Designing a minibinder for bis(5'-nucleosyl)-tetraphosphatase

The target is bis(5'-nucleosyl)-tetraphosphatase [asymmetrical] from Nitrososphaerota.

Target sequence: MIEETSAGVVIFRRENSKILFLLLNYPSGHWDFVKGKMEEGETTHQTAIRETREETGITDIVFLDDFEEWIKYNFQYHGELVNKKVVFFLAETKTEQVIISHEHLDYIWADYETAMEKTTFDNAKSILTKSKELLGKTLQL

Starting binder sequence: DRVFIYVTMSDGEAREFRRDNPVIWREVERIEPLPDGVTLVFVIRDRPRLTDDIIMISALLGYTVDVYVVPDQ

Backbone model:
């Protein structure tokens, strides 16, 4: 049995009192958050920071402490069971410029309504909804 | 039941893989919605970052997922 962990992060920035979320367009055509596999010796926060830098060029994210959303599922890899976990964090950046990696087709900074329309799968929409709920409580804007 | 999905392979590449790996192949070119008891068997060229999201979404949709990765040539 194999244990595998990935970490992702919902990245937002503030613009004129609006909250904008970062979405990436993946090669399959779907829109989702920054996410990647944990490397040996990393914490999940370190993974999220590294993947953010690699996928977007952003290096100044600051995590919100009260956001940690887990997804768990199983699959078989060459006949061996893999227990997969993915954790999502929520983080603010002051950086607007995004330099996407060759692995992605595009990016967008989107308000909540647009981000809900753009995100393709129910798991991403659920995470986005929870992000908005926490931001409403935390930022008091 | 098993449905075979060849990712980043042409029809010719998939035929070669099936010929060379007869134990795990089955001839299926399209995925139909399969609600019950179906295992999706992904046969994937060596591009793991691209495939991780497909595997996750398939598992979250409730399919049993088997993955076989072949080296990039």
């Amino acid at each position: 049995m194999i244990e595998e962990t990935s970490a992702g992060v919902v990245i937002f920035r503030r613009e004129n009192s609006k909250i904008l979320f970062l979405l990436l367009n993946y090669p399959s055509g779907h829109w989702d958050f920054v996410k990647g596999k944990m490397e040996e010796g990393e914490t999940t926060h370190q993974t999220a920071i590294r993947e953010t830098r690699e996928e977007t060029g952003i290096t100044d994210i600051v995590f919100l402490d009260d956001f940690e959303e887990w997804i768990k599922y199983n699959f078989q890899y060459h006949g061996e069971l893999v227990n997969k976990k993915v954790v999502f964090f929520l983080a603010e950046t002051k950086t607007e410029q995004v330099i996407i990696s060759h692995e992605h087709l595009d990016y967008i900074w989107a308000d909540y309504e647009t981000a809900m329309e753009k995100t393709t799968f129910d798991n991403a929409k659920s995470i986005l909804t929870k992000s908005k709920e926490l931001l409403g409580k935390t930022l008091q804007l | 039941d098993r449905v075979f999905i060849y990712v980043t392979m042409s029809d010719g590449e998939a035929r070669e893989f099936r010929r060379d790996n007869p134990v795990i192949w089955r001839e299926v070119e399209r995925i139909e919605p399969l609600p019950d008891g179906v295992t999706l068997v992904f046969v994937i060229r060596d591009r793991p970052r691209l495939t991780d999201d497909i595997i996750m979404i398939s598992a979250l949709l409730g399919y049993t997922v088997d993955v076989y990765v072949v080296p990039d040539q």

All structures and binding outcomes here are computed predictions, not laboratory measurements.

The first mutant combines V65→L and V67→D in the binder's fourth strand. All told, it is predicted to bind far more weakly than the reference, the best design so far, which here is the starting binder. Both valines rest against target F75, V67 also meets Y77, and their backbones hydrogen-bond to the target around Q76. The mutant cannot be placed reliably. Aspartate probably suits this aromatic surface poorly, though the two changes cannot be separated.

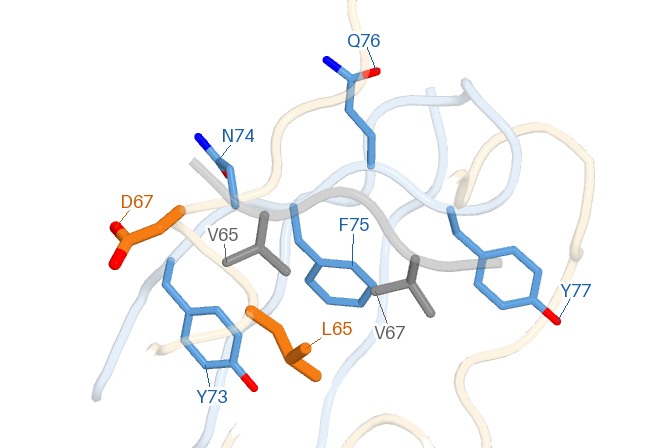
V65→L and V67→D are overlaid on the earlier pose near target F75, Q76 and Y77, with old side chains gray, new ones orange and target residues blue. Dashes in these pictures mark polar contacts in a single prediction; some don't hold up in repeat predictions, and the text doesn't count them.

Next come M56→R and L60→Q in the binder's third helix, and together they lower predicted affinity. In the reference, M56 lies against target Y73, and L60 against target I71 and N123. Two greasy side chains become polar, which may spoil that packing, but the mutant's position is too uncertain to show new contacts.

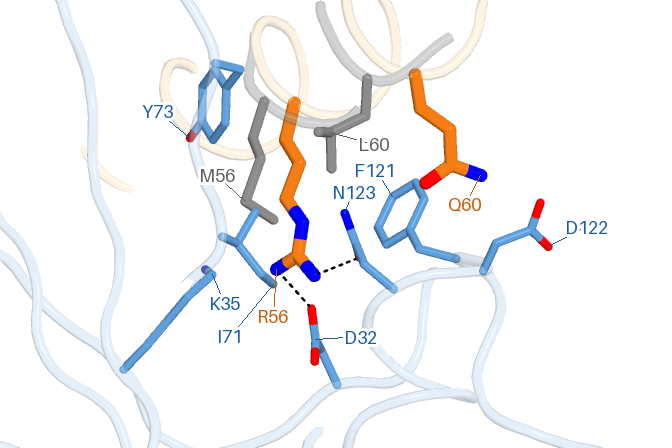
M56→R and L60→Q are shown with target D32, K35, I71, Y73 and N123.

With M56→R alone, the model places the binder below the reference. Again no dependable binding geometry emerges. Replacing the methionine that meets target Y73 with a large, positive side chain is therefore enough to hurt the prediction, even with binder L60 intact.

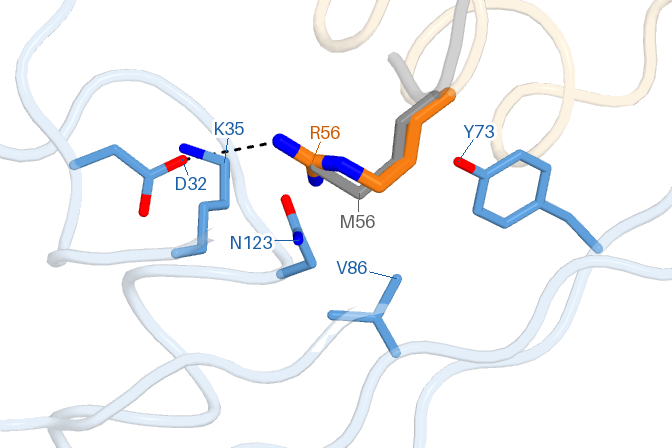
M56→R is shown with target D32, K35 and Y73.

Carrying M56→K, the binder forms a modelled interaction weaker than the reference's. Lysine keeps the contact with target Y73 and adds a salt bridge to target D32, but it also brings its positive charge near target K35. That repulsion, plus the cost of shedding water, may outweigh the new bridge.

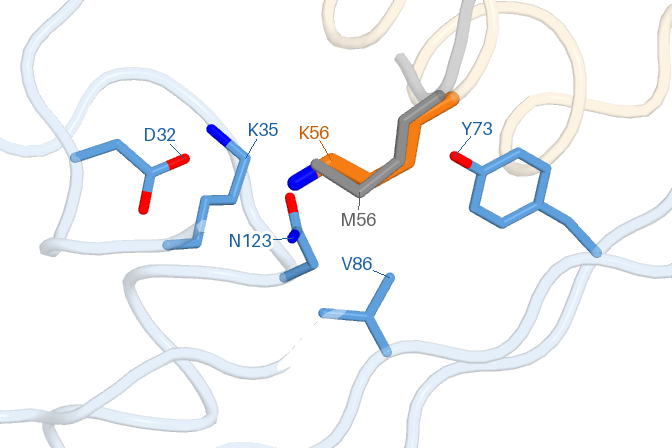
M56→K is shown with target D32, K35 and Y73.

The M56→E mutant is predicted to be about on par with the reference. Glutamate reverses lysine's arrangement, pairing with target K35 and sitting close to the like-charged D32, while still touching Y73. Meanwhile, binder D53 loses its own bridge to K35, so one salt bridge appears simply to replace another. The reference keeps methionine.

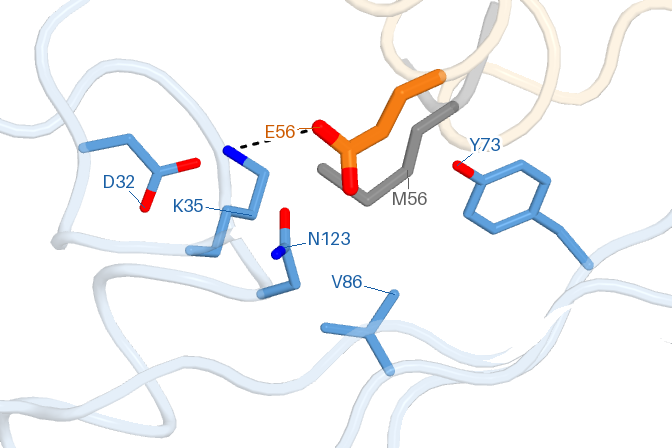
M56→E is shown with target D32, K35 and Y73.

With R49→T and L50→Y, near the start of the third helix, the binder is predicted to hold the target more strongly. R49 gives up salt bridges to target E51, E55 and E103, while the compact threonine settles against target Y26 and hydrogen-bonds to the backbone of K35. Where L50 touches only target P27, tyrosine spans Y26, P27 and S28. Binder R47 also gains a bridge to target E4. A closer fit may explain the gain, though neither change can be credited alone. Both enter the reference.

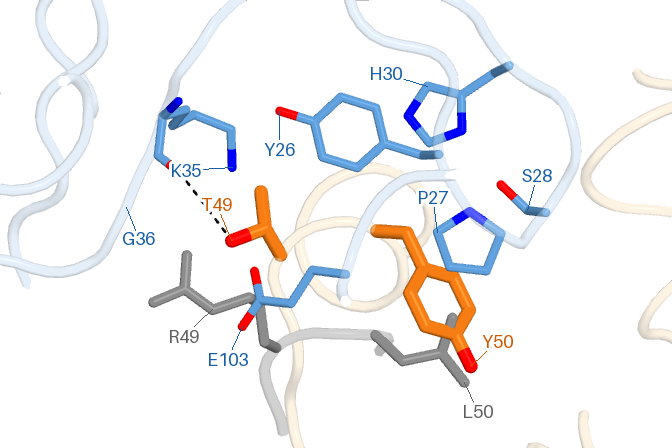
R49→T and L50→Y are shown with target Y26, P27, S28, K35 and E103.

The change L60→G lowers predicted affinity. Leucine reaches from the binder's helix to target I71, whereas glycine, with no side chain, makes no lasting contact. Losing that hydrophobic packing is a plausible cause, and glycine also tends to destabilize helices.

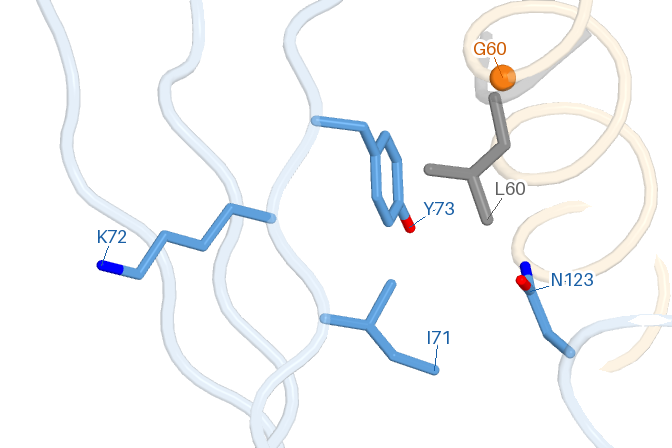
L60→G is shown with target I71, K72, Y73 and N123.

For M56→Y, the prediction falls far below the reference. Methionine here touches target I71 and Y73, while tyrosine touches K35 and Y73. Nearby contacts rearrange, with binder T49 and Y50 leaving target Y26 and binder D53 losing its hydrogen bond to target H30. The rigid ring seems to shift the helix where a slender, flexible chain fits.

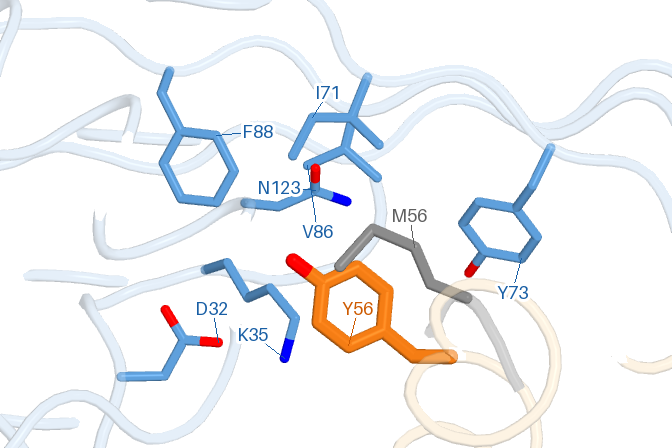
M56→Y is shown with target D32, K35, I71 and Y73.

Carrying D52→S and I55→V in the third helix, the binder makes a weaker predicted interaction than the reference. Aspartate and serine both merely graze target K35 and Y73, and valine still meets target F75, as isoleucine does. Binder R47 loses its bridge to target E4. Less negative charge near K35 or less cover over F75 could matter, but the contacts do not settle it.

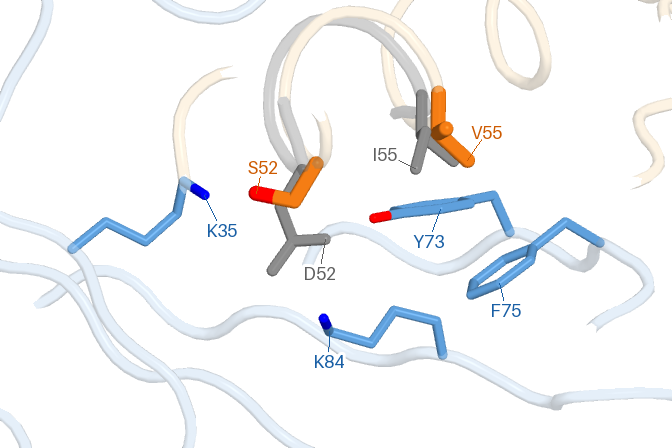
D52→S and I55→V are shown with target K35, Y73, F75 and K84.

The L60→I mutant is expected to bind far more loosely than the reference. Leucine's contact with target I71 gives way to a complex the model cannot resolve. The two side chains are equal in size and similarly greasy, so shape is the likely issue: isoleucine branches next to the backbone, which changes both its reach and its fit in a helix.

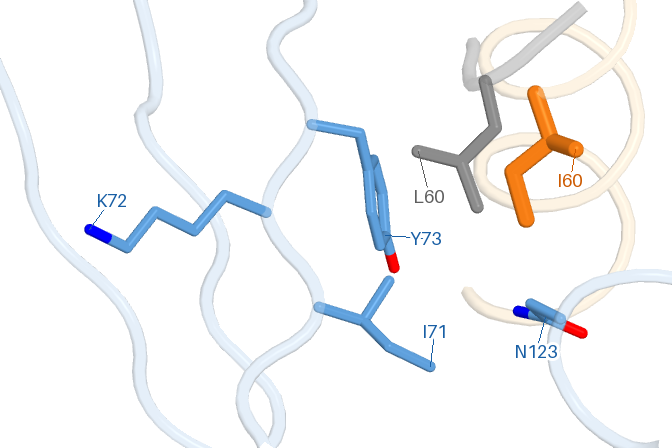
L60→I is shown with target I71, K72, Y73 and N123.

Back in the fourth strand, V65→D with Y68→R gives much weaker predicted binding. In the reference, V65 covers target F75 and pairs with the backbone of Q76, while Y68 leans on target H78. No trustworthy arrangement is found for the mutant. As in the first mutant, a valine facing F75 becomes aspartate, which may disrupt the strand pairing, although the arginine could contribute.

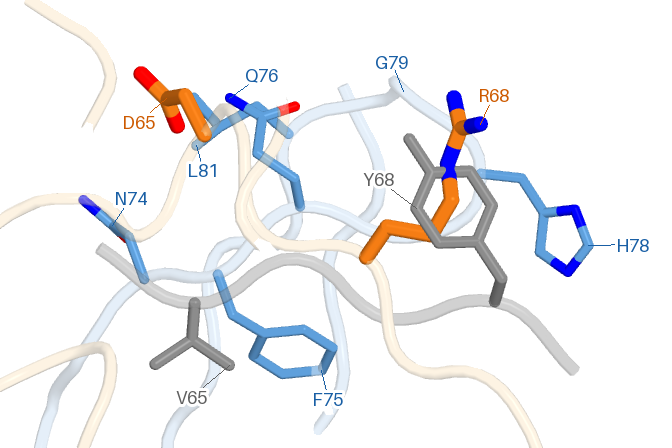
V65→D and Y68→R are overlaid on the earlier pose near target F75, Q76 and H78.

The change R47→V, in the binder loop before the third helix, reduces predicted affinity. Arginine bridges to target E4 and touches F75 and Y77, though it also lies near the positive K37 and K84. The short valine keeps none of these contacts, and binder T49 slips off target Y26. Lost reach or an altered loop shape could be responsible.

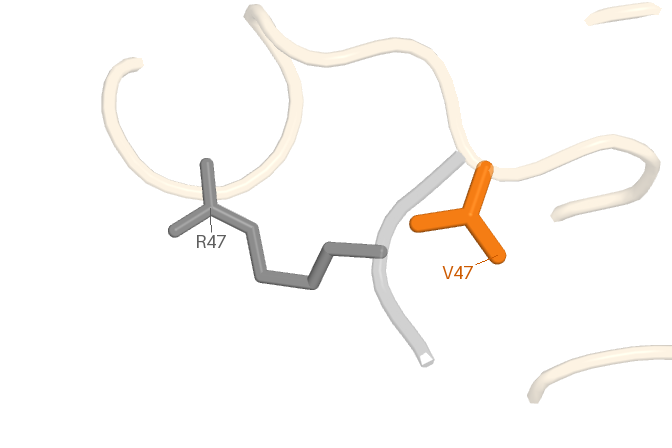
R47→V is shown with the old binder overlaid on the new pose and no target residue near enough to draw.

The model ranks the pair D66→P and Y68→F far below the reference. Binder D66 only brushes target Q76, Y68 rests on target H78, and the mutant has no reliable placement. Proline lacks a backbone NH and bends strands, so it may disturb the pairing made by binder V65 and V67 on either side. The effect of removing tyrosine's hydroxyl is not isolated.

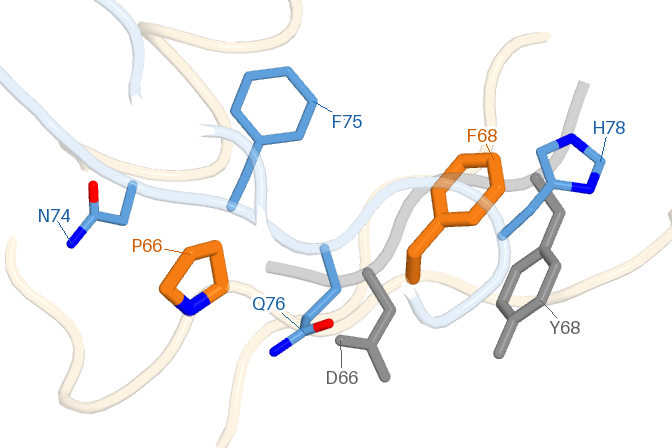
D66→P and Y68→F are overlaid on the earlier pose near target F75, Q76 and H78.

Carrying R15→E in its first helix and I24→L in its second, the binder forms a much stronger predicted interaction than the reference. Neither position makes steady contact with the target, before or after. Elsewhere, binder L60 gains contact with target Y73 and binder D66 with target Q76, while binder R47 loses both its salt bridge and its like-charged neighbors. The contacts do not readily explain so large a gain, which may come through the binder's own fold or overall charge. Both changes are carried forward.

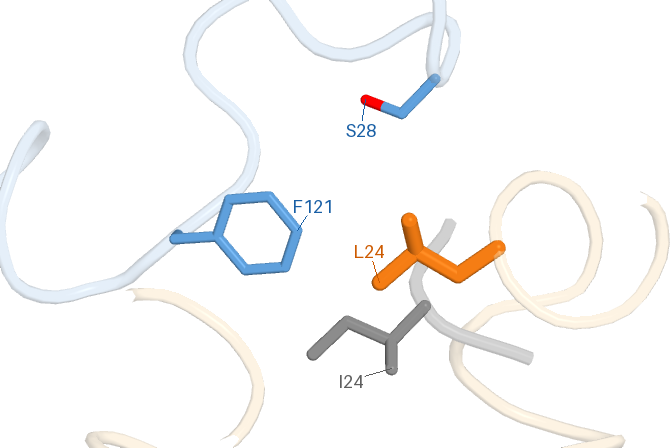
I24→L is shown with target S28 and F121.

The mutant with R47→Q and I55→A is likely, by prediction, to bind far more loosely than this new reference. Binder R47 now only skims target P27, whereas I55 still presses on target F75. The model finds no convincing way to seat the mutant. Trimming isoleucine to alanine would leave F75 less covered, but the loop change may share the blame.

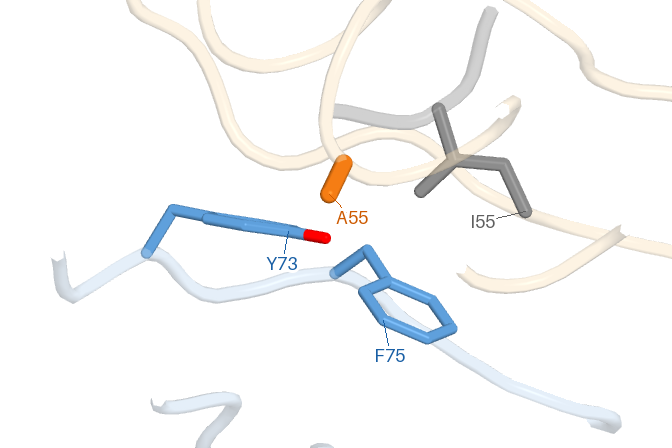
I55→A is overlaid on the earlier pose near target Y73 and F75.

With L24→F and T49→F, the binder is predicted to bind much more weakly. Binder L24 has no regular target partner, while T49 sits against target Y26 and now hydrogen-bonds to E103. The mutant's contacts are too uncertain to read. Phenylalanine cannot make threonine's side-chain hydrogen bond and may crowd this spot, while a ring at 24 could disturb the binder itself.

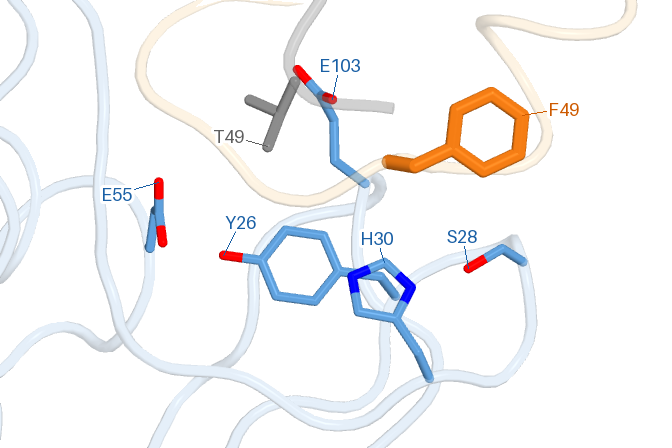
T49→F is overlaid on the earlier pose near target Y26, S28, H30 and E103.

Together, A59→K and L60→Y sharply lower predicted affinity. Binder A59 sits against target Y73, and L60 meets target I71, Y73 and N123. Both replacements are larger, and the modelled complex is no longer well defined. Crowding around Y73 is a reasonable guess, from either change or both.

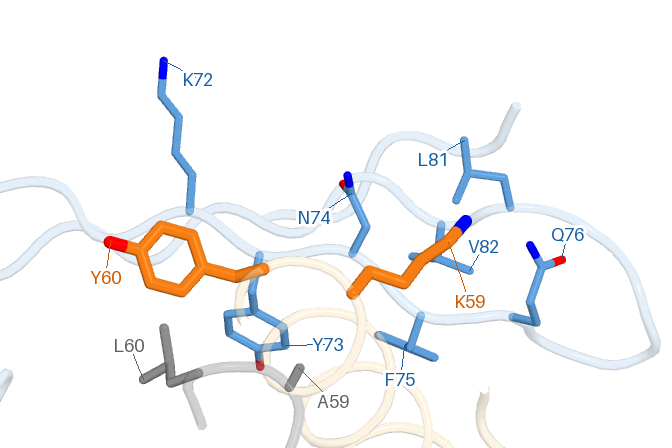
A59→K and L60→Y are overlaid on the earlier pose near target K72, Y73, N74 and F75.

The change Y50→L, which restores the starting residue, puts predicted binding above the reference. Tyrosine by now touches only target S28, whereas leucine packs against P27, a suitably nonpolar partner. Binder T49 gains packing with target P27 and E103, and binder D53 trades its bonds to target H30 and K35 for one to the backbone of S28. The smaller side chain may let the helix nestle against this loop. Leucine is kept.

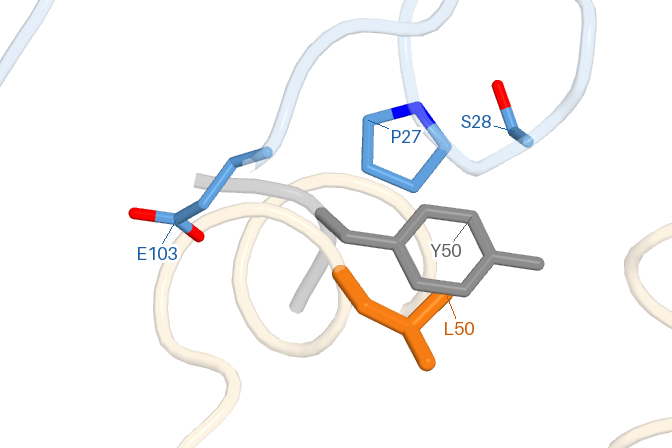
Y50→L is shown with target P27, S28 and E103.

Carrying L24→F and L60→Q, the binder makes a far weaker modelled interaction than the reference. Binder L24 now touches target S28, a contact phenylalanine loses. Glutamine gives up leucine's packing on target Y73 and only grazes I71 and N123. Binder D53 regains its bridge to target K35, but binder V23 leaves target S28 and binder P48 leaves target E103. Both ends of the contact patch seem to loosen, and neither change is isolated.

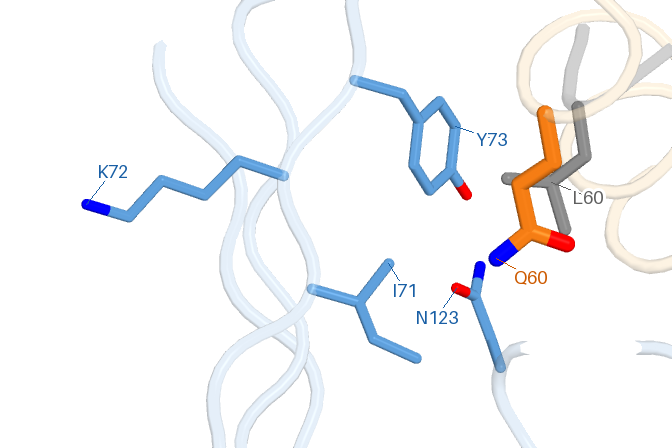
L60→Q is shown with target I71, K72, Y73 and N123.

The best design overall carries R15→E, I24→L and R49→T, with leucine back at 50. It is predicted to bind far better than the starting binder, through a confidently modelled interface.

Final binder sequence: DRVFIYVTMSDGEAEEFRRDNPVLWREVERIEPLPDGVTLVFVIRDRPTLTDDIIMISALLGYTVDVYVVPDQ

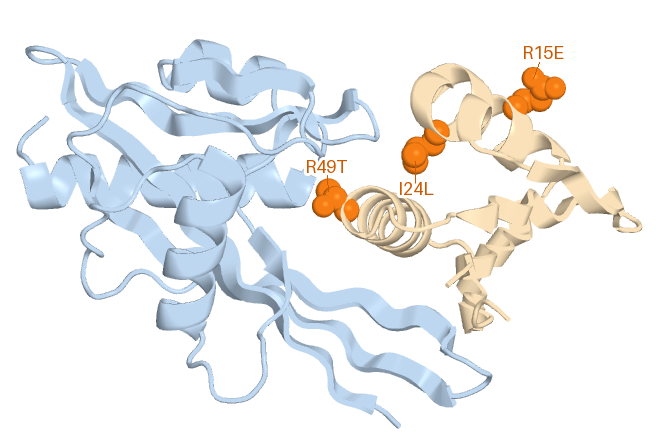
The final complex is shown with the target pale blue, the binder pale orange and side chains that differ from the start as orange spheres.

The predictions favor a binder that pairs a strand with the target's backbone at Q76 and H78 and lays a helix over its aromatic side chains. In the strand, binder V65, V67 and V69 cover target F75 and Y77, and binder Y68 meets H78. Aspartate at 65 or 67 and proline at 66 look best avoided, although each comes paired with another change.

In the helix, the predictions favor well-fitted nonpolar side chains: binder I55 against target F75, I57 against H30 and F121, and M56, a small A59 and L60 around Y73. Position 56 tolerates glutamate but disfavors positive charge and tyrosine. At 60, neither glycine nor even isoleucine substitutes for leucine.

Toward target Y26, P27, S28 and E103, the favored binder combination is a small hydrogen-bonding T49, a nonpolar L50 and a hydrogen-bonding D53, with D52 nearby bridging to target K37. Binder R47 is worth keeping, as are E15 and L24, which help as a pair, while both mutants with phenylalanine at 24 fare poorly. Throughout, the predictions seem to reward close fit more than added salt bridges or bulk.